Nanobody variants against a Bacillota minor capsid protein

Target, minor capsid protein from Bacillota: MKIKVDIKLNPTAIKAIQDAMIKSLHLTMEAMKTEINNMQVVPKEIGNLEESAVVGAENNKGFLSYNTPYARKLYYHPEYNFRQDKNPNAQGRWLDPFIHGDKKDWLTKTYGILLKQNSGGVIK

Starting nanobody: ELQLVESGGGLVQAGGSLTVSCAASGFAIEIYIMGWSRQAPGKERELVAGISGLGNTNYADTVKGRFTISRDNAKNTLYLQMNSLKPEDTAMYYCARIRTIDTRKPEYLYWGQGTQVTVSG

Structure prediction before any mutation:
């Protein structure tokens, strides 16, 4: 005996979820960028590195990138003596806490909250 | 509908303590940068405390060591504990969503109607 259940998908709700996911990824990366700047961890002389940060969402992933020619050098050399008169916590590898450190959970939680807010009530 | 509603203001003697509260609705305060500002009659608005989504805090020099900003994410409520109050702390206190916790360069995105704190003596 086979029981058939007629479940009707709502195309408007599916699109609302998809739109909320993209928007929430972008907003999560904006929140991350803002928090990084408030942590004062980005190496800073006049602010070019910090101001070069660009965020967005591509291929179902959020991204943050720094677009100065020296960003990679400073990121991968935490042994450098960073000036700290502008950003007192200036350091290399300033994204690592978010990638695989103690702030990764905050990113996940932030995305979940934003997804619920942006879903138009579809996600509770 | 986004709302910030302050409460808990009142009259307190110099040297006393008071906690003001800000109930938020329509958004989760836990992921935004929030702050407390104050304005006395005839004075410019001053950002006295800020808290980021990660929990980093900053305070204006005028209140550092005496005021503590905190939040209860489950109640969606922001707090300002004010100790060792002085007559100079008399002001309307506003809860605000802000862009940065740097109290020297405040940028207010939106705010509530305020709660009056009056310090006598």
């Amino acid at each position: 005996m086979k029981i058939k259940v007629d479940i009707k998908l709502n195309p408007t709700a599916i699109k609302a979820i998809q739109d909320a996911m993209i928007k929430s990824l972008h907003l999560t990366m904006e929140a991350m960028k803002t928090e990084i700047n408030n942590m004062q961890v980005v190496p800073k002389e006049i602010g070019n590195l910090e101001e070069s940060a660009v965020v967005g969402a591509e291929n179902n992933k959020g991204f943050l990138s720094y677009n100065t020619p020296y960003a990679r050098k400073l990121y991968y050399h935490p042994e450098y003596n960073f000036r700290q008169d502008k950003n007192p916590n200036a350091q290399g590898r300033w994204l690592d806490p978010f990638i695989h450190g103690d702030k990764k959970d905050w990113l996940t939680k932030t995305y979940g909250i934003l997804l619920k807010q942006n879903s138009g009530g579809v996600i509770k | 509908e986004l709302q910030l509603v302050e409460s808990g203001g009142g009259l307190v003697q110099a040297g006393g303590s008071l906690t003001v509260s800000c109930a938020a609705s329509g958004f989760a305060i836990e992921i935004y940068i929030m702050g407390w500002s104050r304005q006395a009659p005839g004075k410019e608005r001053e950002l006295v405390a800020g808290i980021s989504g990660l929990g980093n805090t900053n305070y204006a020099d005028t209140v550092k060591g005496r005021f503590t900003i905190s939040r209860d994410n489950a109640k969606n409520t922001l707090y300002l504990q004010m100790n060792s109050l002085k007559p100079e702390d008399t002001a309307m206190y506003y809860c605000a969503r802000i862009r940065t916790i740097d109290t020297r360069k405040p940028e207010y995105l939106y705010w509530g109607q305020g709660t009056q704190v009056t310090v006598s003596g």

All structures and binding outcomes here are computed predictions, not laboratory measurements.

If F27Y/L54I/I101P were made in the starting nanobody, would binding suffer?

Prediction: Yes, severely. In the starting design, binder L54 rests against target E35, F98, K103 and W106, the backbone of binder I101 hydrogen-bonds to target N38, and binder F27 grazes target Q117. The candidate cannot be placed reliably. Isoleucine's branching or proline's constrained backbone could be responsible.

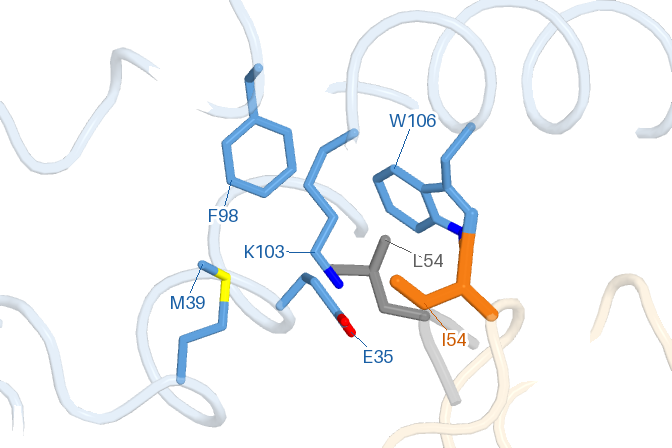
L54I near target E35, F98, K103 and W106, with the old side chain gray, the new one orange and target residues blue. In every panel, a dashed line is a polar contact in that particular model; the discussion ignores those that don't recur across predictions.

What is the expected affinity change for I33V/L54V/R99L?

Prediction: A large decrease from the start, with no dependable binding geometry. Binder I33 originally lies against target T34, and binder R99 brushes target T34 and N38. The valines shorten two packing side chains, which may leave gaps.

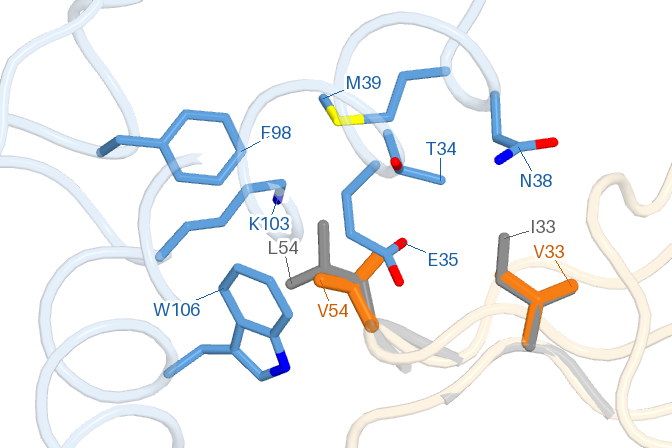
L54V and I33V overlaid on the earlier pose, near target T34, E35, F98 and W106.

Does S52G/G53L/R99K outperform the starting design at binding?

Prediction: No, it falls far short, and its placement is uncertain. Glycine removes the hydroxyl through which binder S52 bonds to target E35. Leucine may also crowd the spot where the binder's G53 backbone bonds to target E35 and W106.

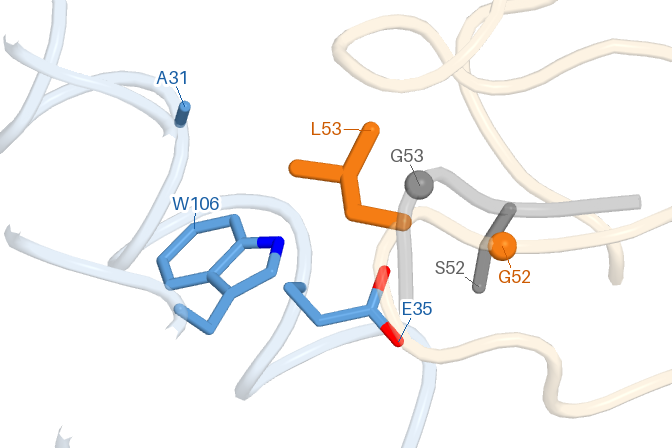
G53L and S52G beside target A31, E35 and W106.

Is N56L expected to enhance or reduce affinity?

Prediction: It should enhance it. Binder N56 only skims target M39, whereas leucine packs against both N38 and M39 on that helix. A nonpolar side chain plausibly suits the methionine better than an amide does. This becomes the best design so far.

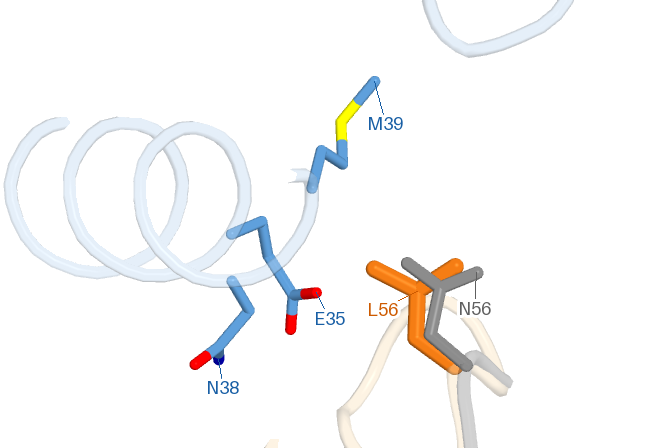
N56L beside target E35, N38 and M39.

If S52M/L56I/T100V were added, would binding suffer?

Prediction: No, it would improve, and all three mutations carry forward. Binder M52 trades a hydrogen bond to target E35 for packing across E35, N38 and M39. Binder I56 keeps only faint contact with target M39, V100 loses threonine's bond to target N38, and the A28 backbone releases target Q117. Meanwhile, target N38 gains packing from binder I33 and a bond to the binder's R99 backbone. The gains apparently outweigh the losses.

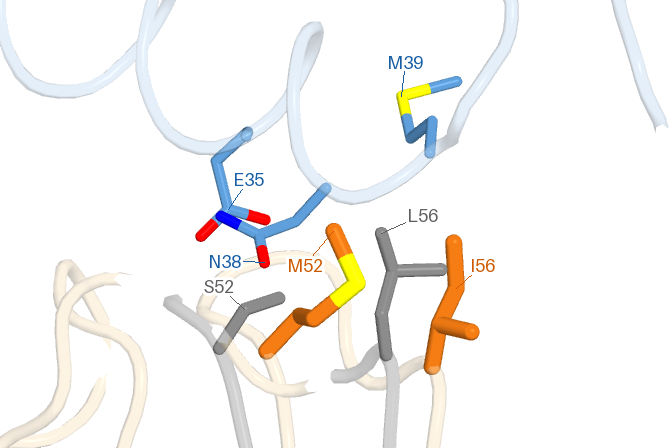
S52M and L56I beside target E35, N38 and M39.

What affinity change is expected from M52S alone?

Prediction: A decrease. Serine regains the bond to target E35 but gives up methionine's broad packing. Target N38 loses its contact with binder I33 and its bonds to the binder's R99 and I101 backbones. New contacts, including bonds from binder A28 and Y32 to target Q117, do not appear to compensate.

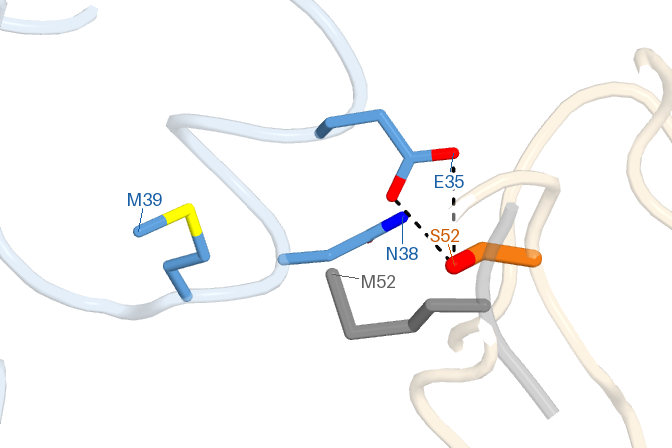
M52S beside target E35, N38 and M39.

Does M52T/G53S/V100S outperform the best design so far?

Prediction: No, it underperforms. Binder T52 bonds to target E35 and touches N38, binder S53 keeps bonds to target E35 and W106, and binder position 100 remains marginal. However, binder I33 leaves target T34 and N38, and the binder's L54 backbone loses target E35, which may explain the decline.

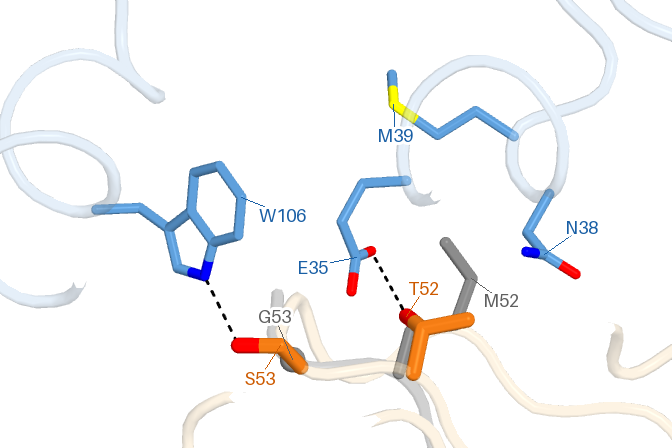
M52T and G53S beside target E35, N38, M39 and W106.

Should A28V/L54Y/I101H raise or lower affinity?

Prediction: It should lower it sharply, and no credible complex emerges. Tyrosine may be too bulky for binder L54's place by target F98 and W106, while histidine could disturb binder I101's contact with target N38. Binder A28 has little contact to lose.

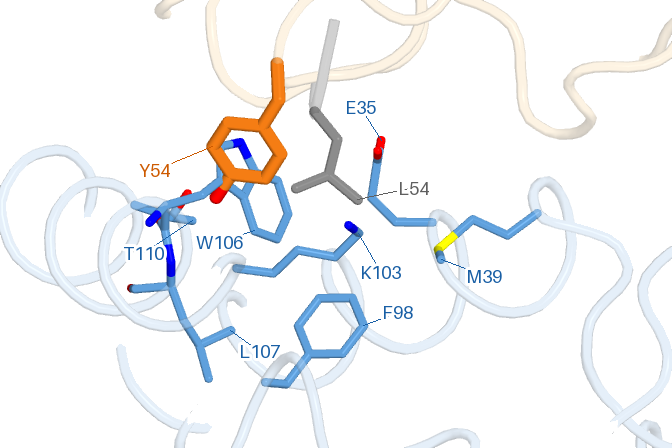
L54Y overlaid on the earlier pose, near target E35, F98, K103 and W106.

If F27Y/I31L/I33S were made, would binding suffer?

Prediction: Yes, greatly, leaving the docking unresolved. Before mutation, binder I31 fits against target T110, I113 and L114, a largely hydrophobic helical patch, and binder I33 meets target T34 and N38. Reshaping one side chain and shrinking the other might loosen both contacts.

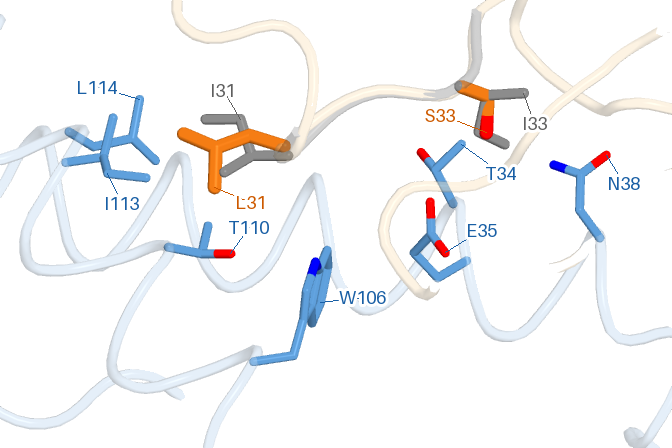
I31L and I33S overlaid on the earlier pose, near target T34, N38, T110, I113 and L114.

How is affinity expected to change with I33P/M52S/I56L?

Prediction: It increases, making this the best design so far. Binder P33 keeps the packing with target T34 but not N38, binder S52 bonds to target E35, and binder L56 again lies against target M39. Since M52S alone is unfavorable, proline, leucine or both apparently offset its cost or provide a setting that suits serine.

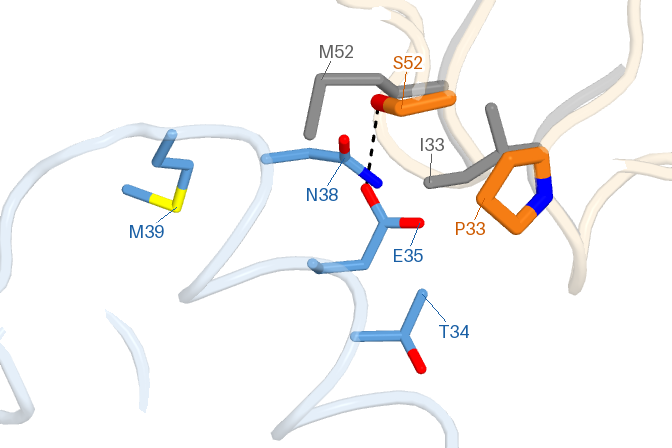
I33P and M52S beside target T34, E35, N38 and M39.

Does P33E bind better than the best design so far?

Prediction: No, much worse. Proline's contact with target T34 gives way to a negative charge near target E35. The nanobody shifts, and its R99 and I101 backbones lose their bonds to target N38. Repulsion between the glutamates is a likely cause.

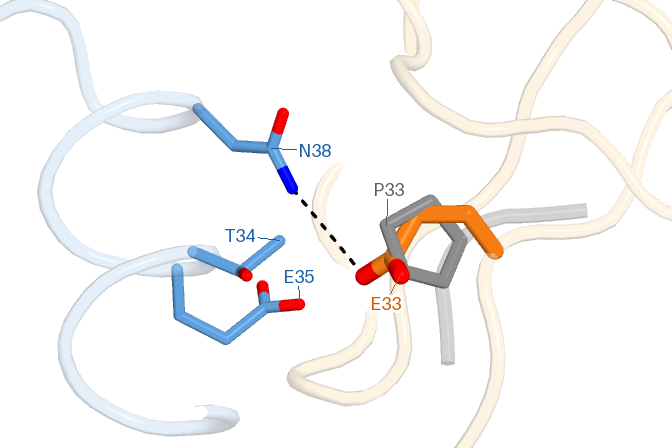
P33E beside target T34, E35 and N38.

Is S52K/G53R/L54H expected to strengthen or weaken binding?

Prediction: It should weaken it drastically, with no trustworthy arrangement found. Positive charge might seem to suit target E35, but all three original binder residues already hydrogen-bond to it. Long side chains probably cannot fit where this loop approaches so closely.

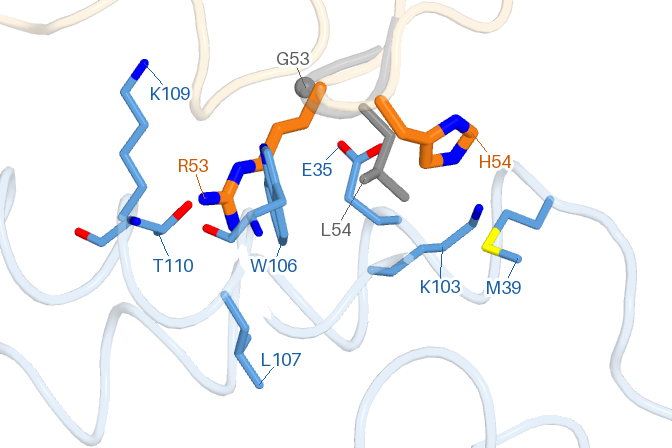
L54H and G53R overlaid on the earlier pose, near target E35, K103, W106 and K109.

If R99K were made, would binding suffer?

Prediction: No, it would hold about steady. Both residues bond to target N38 through the backbone, which may explain why exchanging one positive side chain for another matters little. The binder keeps R99.

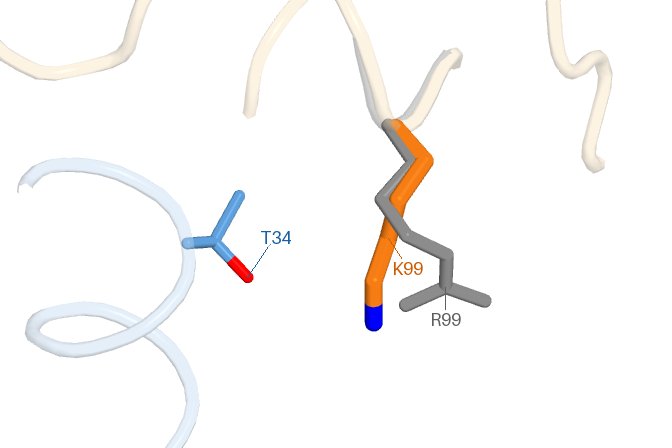
R99K beside target T34.

What is the expected affinity change for Y32T/G53T/L54D?

Prediction: A steep decrease, without a reliable placement. Binder Y32 only grazes target L114, so the other mutations are likelier causes. Threonine adds bulk near target E35 and W106, and aspartate replaces leucine's hydrophobic surface with a charge that target E35 could repel.

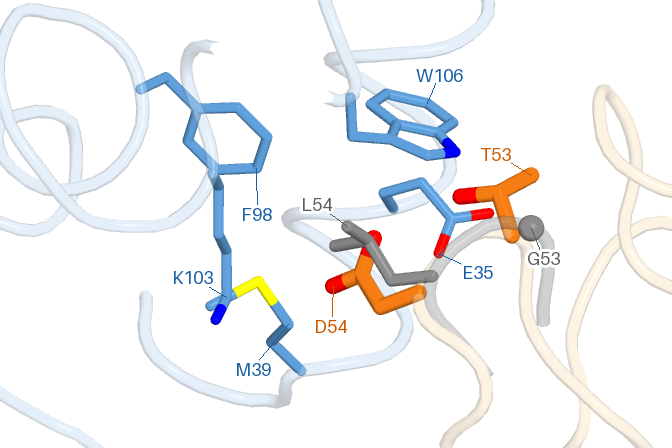
L54D and G53T overlaid on the earlier pose, near target E35, F98, K103 and W106.

Does G53N/L56T/I101Y outperform the best design so far?

Prediction: No, it does far worse, and its contacts cannot be assigned. The mutations enlarge the binder's closely fitted glycine, shorten the leucine lying on target M39, and replace the isoleucine at target N38 with an aromatic residue. Any of these could contribute.

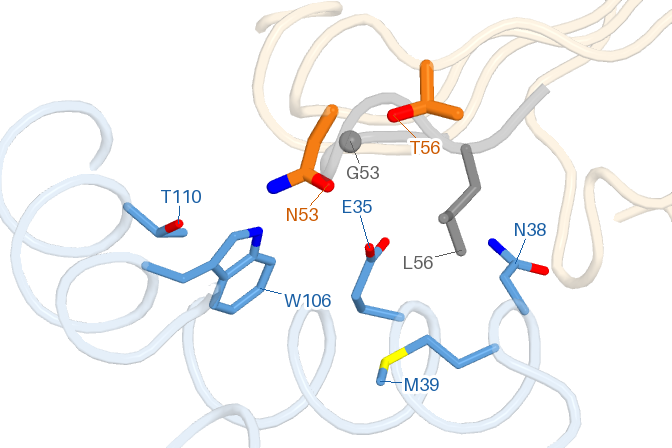
G53N and L56T beside target E35, N38, M39 and W106.

Is Y32D/L54I/R99M likely to enhance or reduce affinity?

Prediction: It should reduce it greatly, and no convincing fit appears. Isoleucine preserves binder L54's hydrophobicity but branches earlier, perhaps fitting target F98 and W106 poorly. The binder also gains a negative charge at 32 and loses a positive one at 99, so the cause remains open.

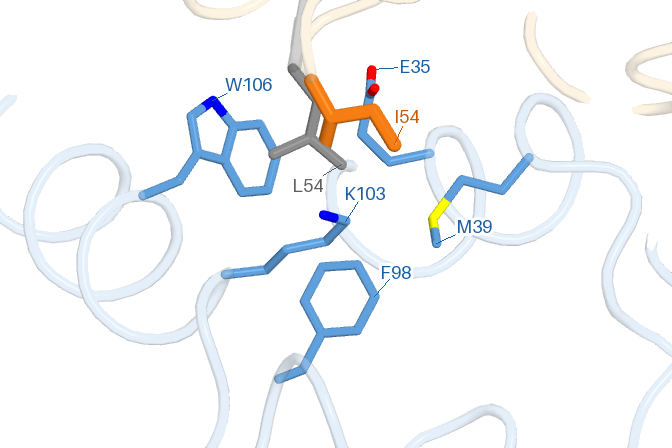
L54I overlaid on the earlier pose, near target E35, F98, K103 and W106.

If Y32R/L54K/D102E were made, would binding suffer?

Prediction: Yes, heavily, with the bound orientation left in doubt. Binder Y32 and D102 only brush target L114 and Q40, respectively. Suspicion falls more on lysine, which brings a charge into leucine's partly aromatic site beside the target's positive K103.

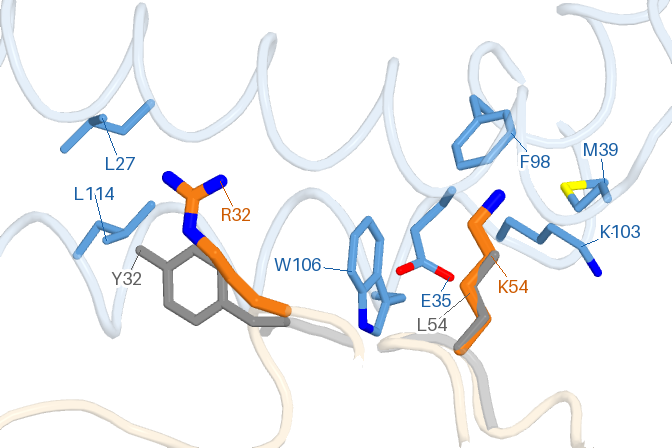
L54K and Y32R overlaid on the earlier pose, near target F98, K103, W106 and L114.

The best design overall differs from the start by I33P/N56L/T100V. It is predicted to bind far better, with a confidently modelled interface.

Final nanobody: ELQLVESGGGLVQAGGSLTVSCAASGFAIEIYPMGWSRQAPGKERELVAGISGLGLTNYADTVKGRFTISRDNAKNTLYLQMNSLKPEDTAMYYCARIRVIDTRKPEYLYWGQGTQVTVSG

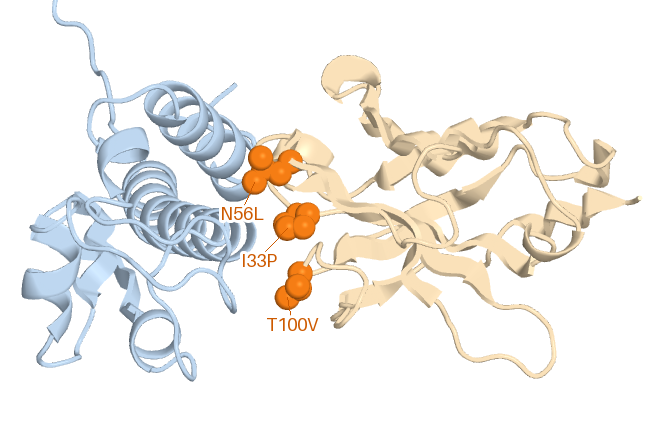
The final complex, with the target pale blue, the binder pale orange and side chains that differ from the start as orange spheres.

The predictions favor a binder whose CDR2 loop hydrogen-bonds to target E35 through serine at 52 and the backbones of G53 and L54. Methionine is preferred at 52 in the design carrying I33 and I56, so that choice seems to depend on its surroundings. Binder L54 also covers target F98, K103 and W106, and leucine at binder position 56, against target M39, is the one improvement shown by a single mutation.

In the binder's CDR1, the favored design pairs E30 with target K109 in a salt bridge, sets hydrophobic I31 against target T110, I113 and L114, and places compact P33 on target T34. Its CDR3 holds target N38 through the backbones of R99 and I101, with lysine serving about equally at 99.

The predictions argue against a negative charge at binder position 33, near target E35. They also disfavor enlarging binder G53 or replacing binder L54, although those warnings rest on candidates with several mutations at once.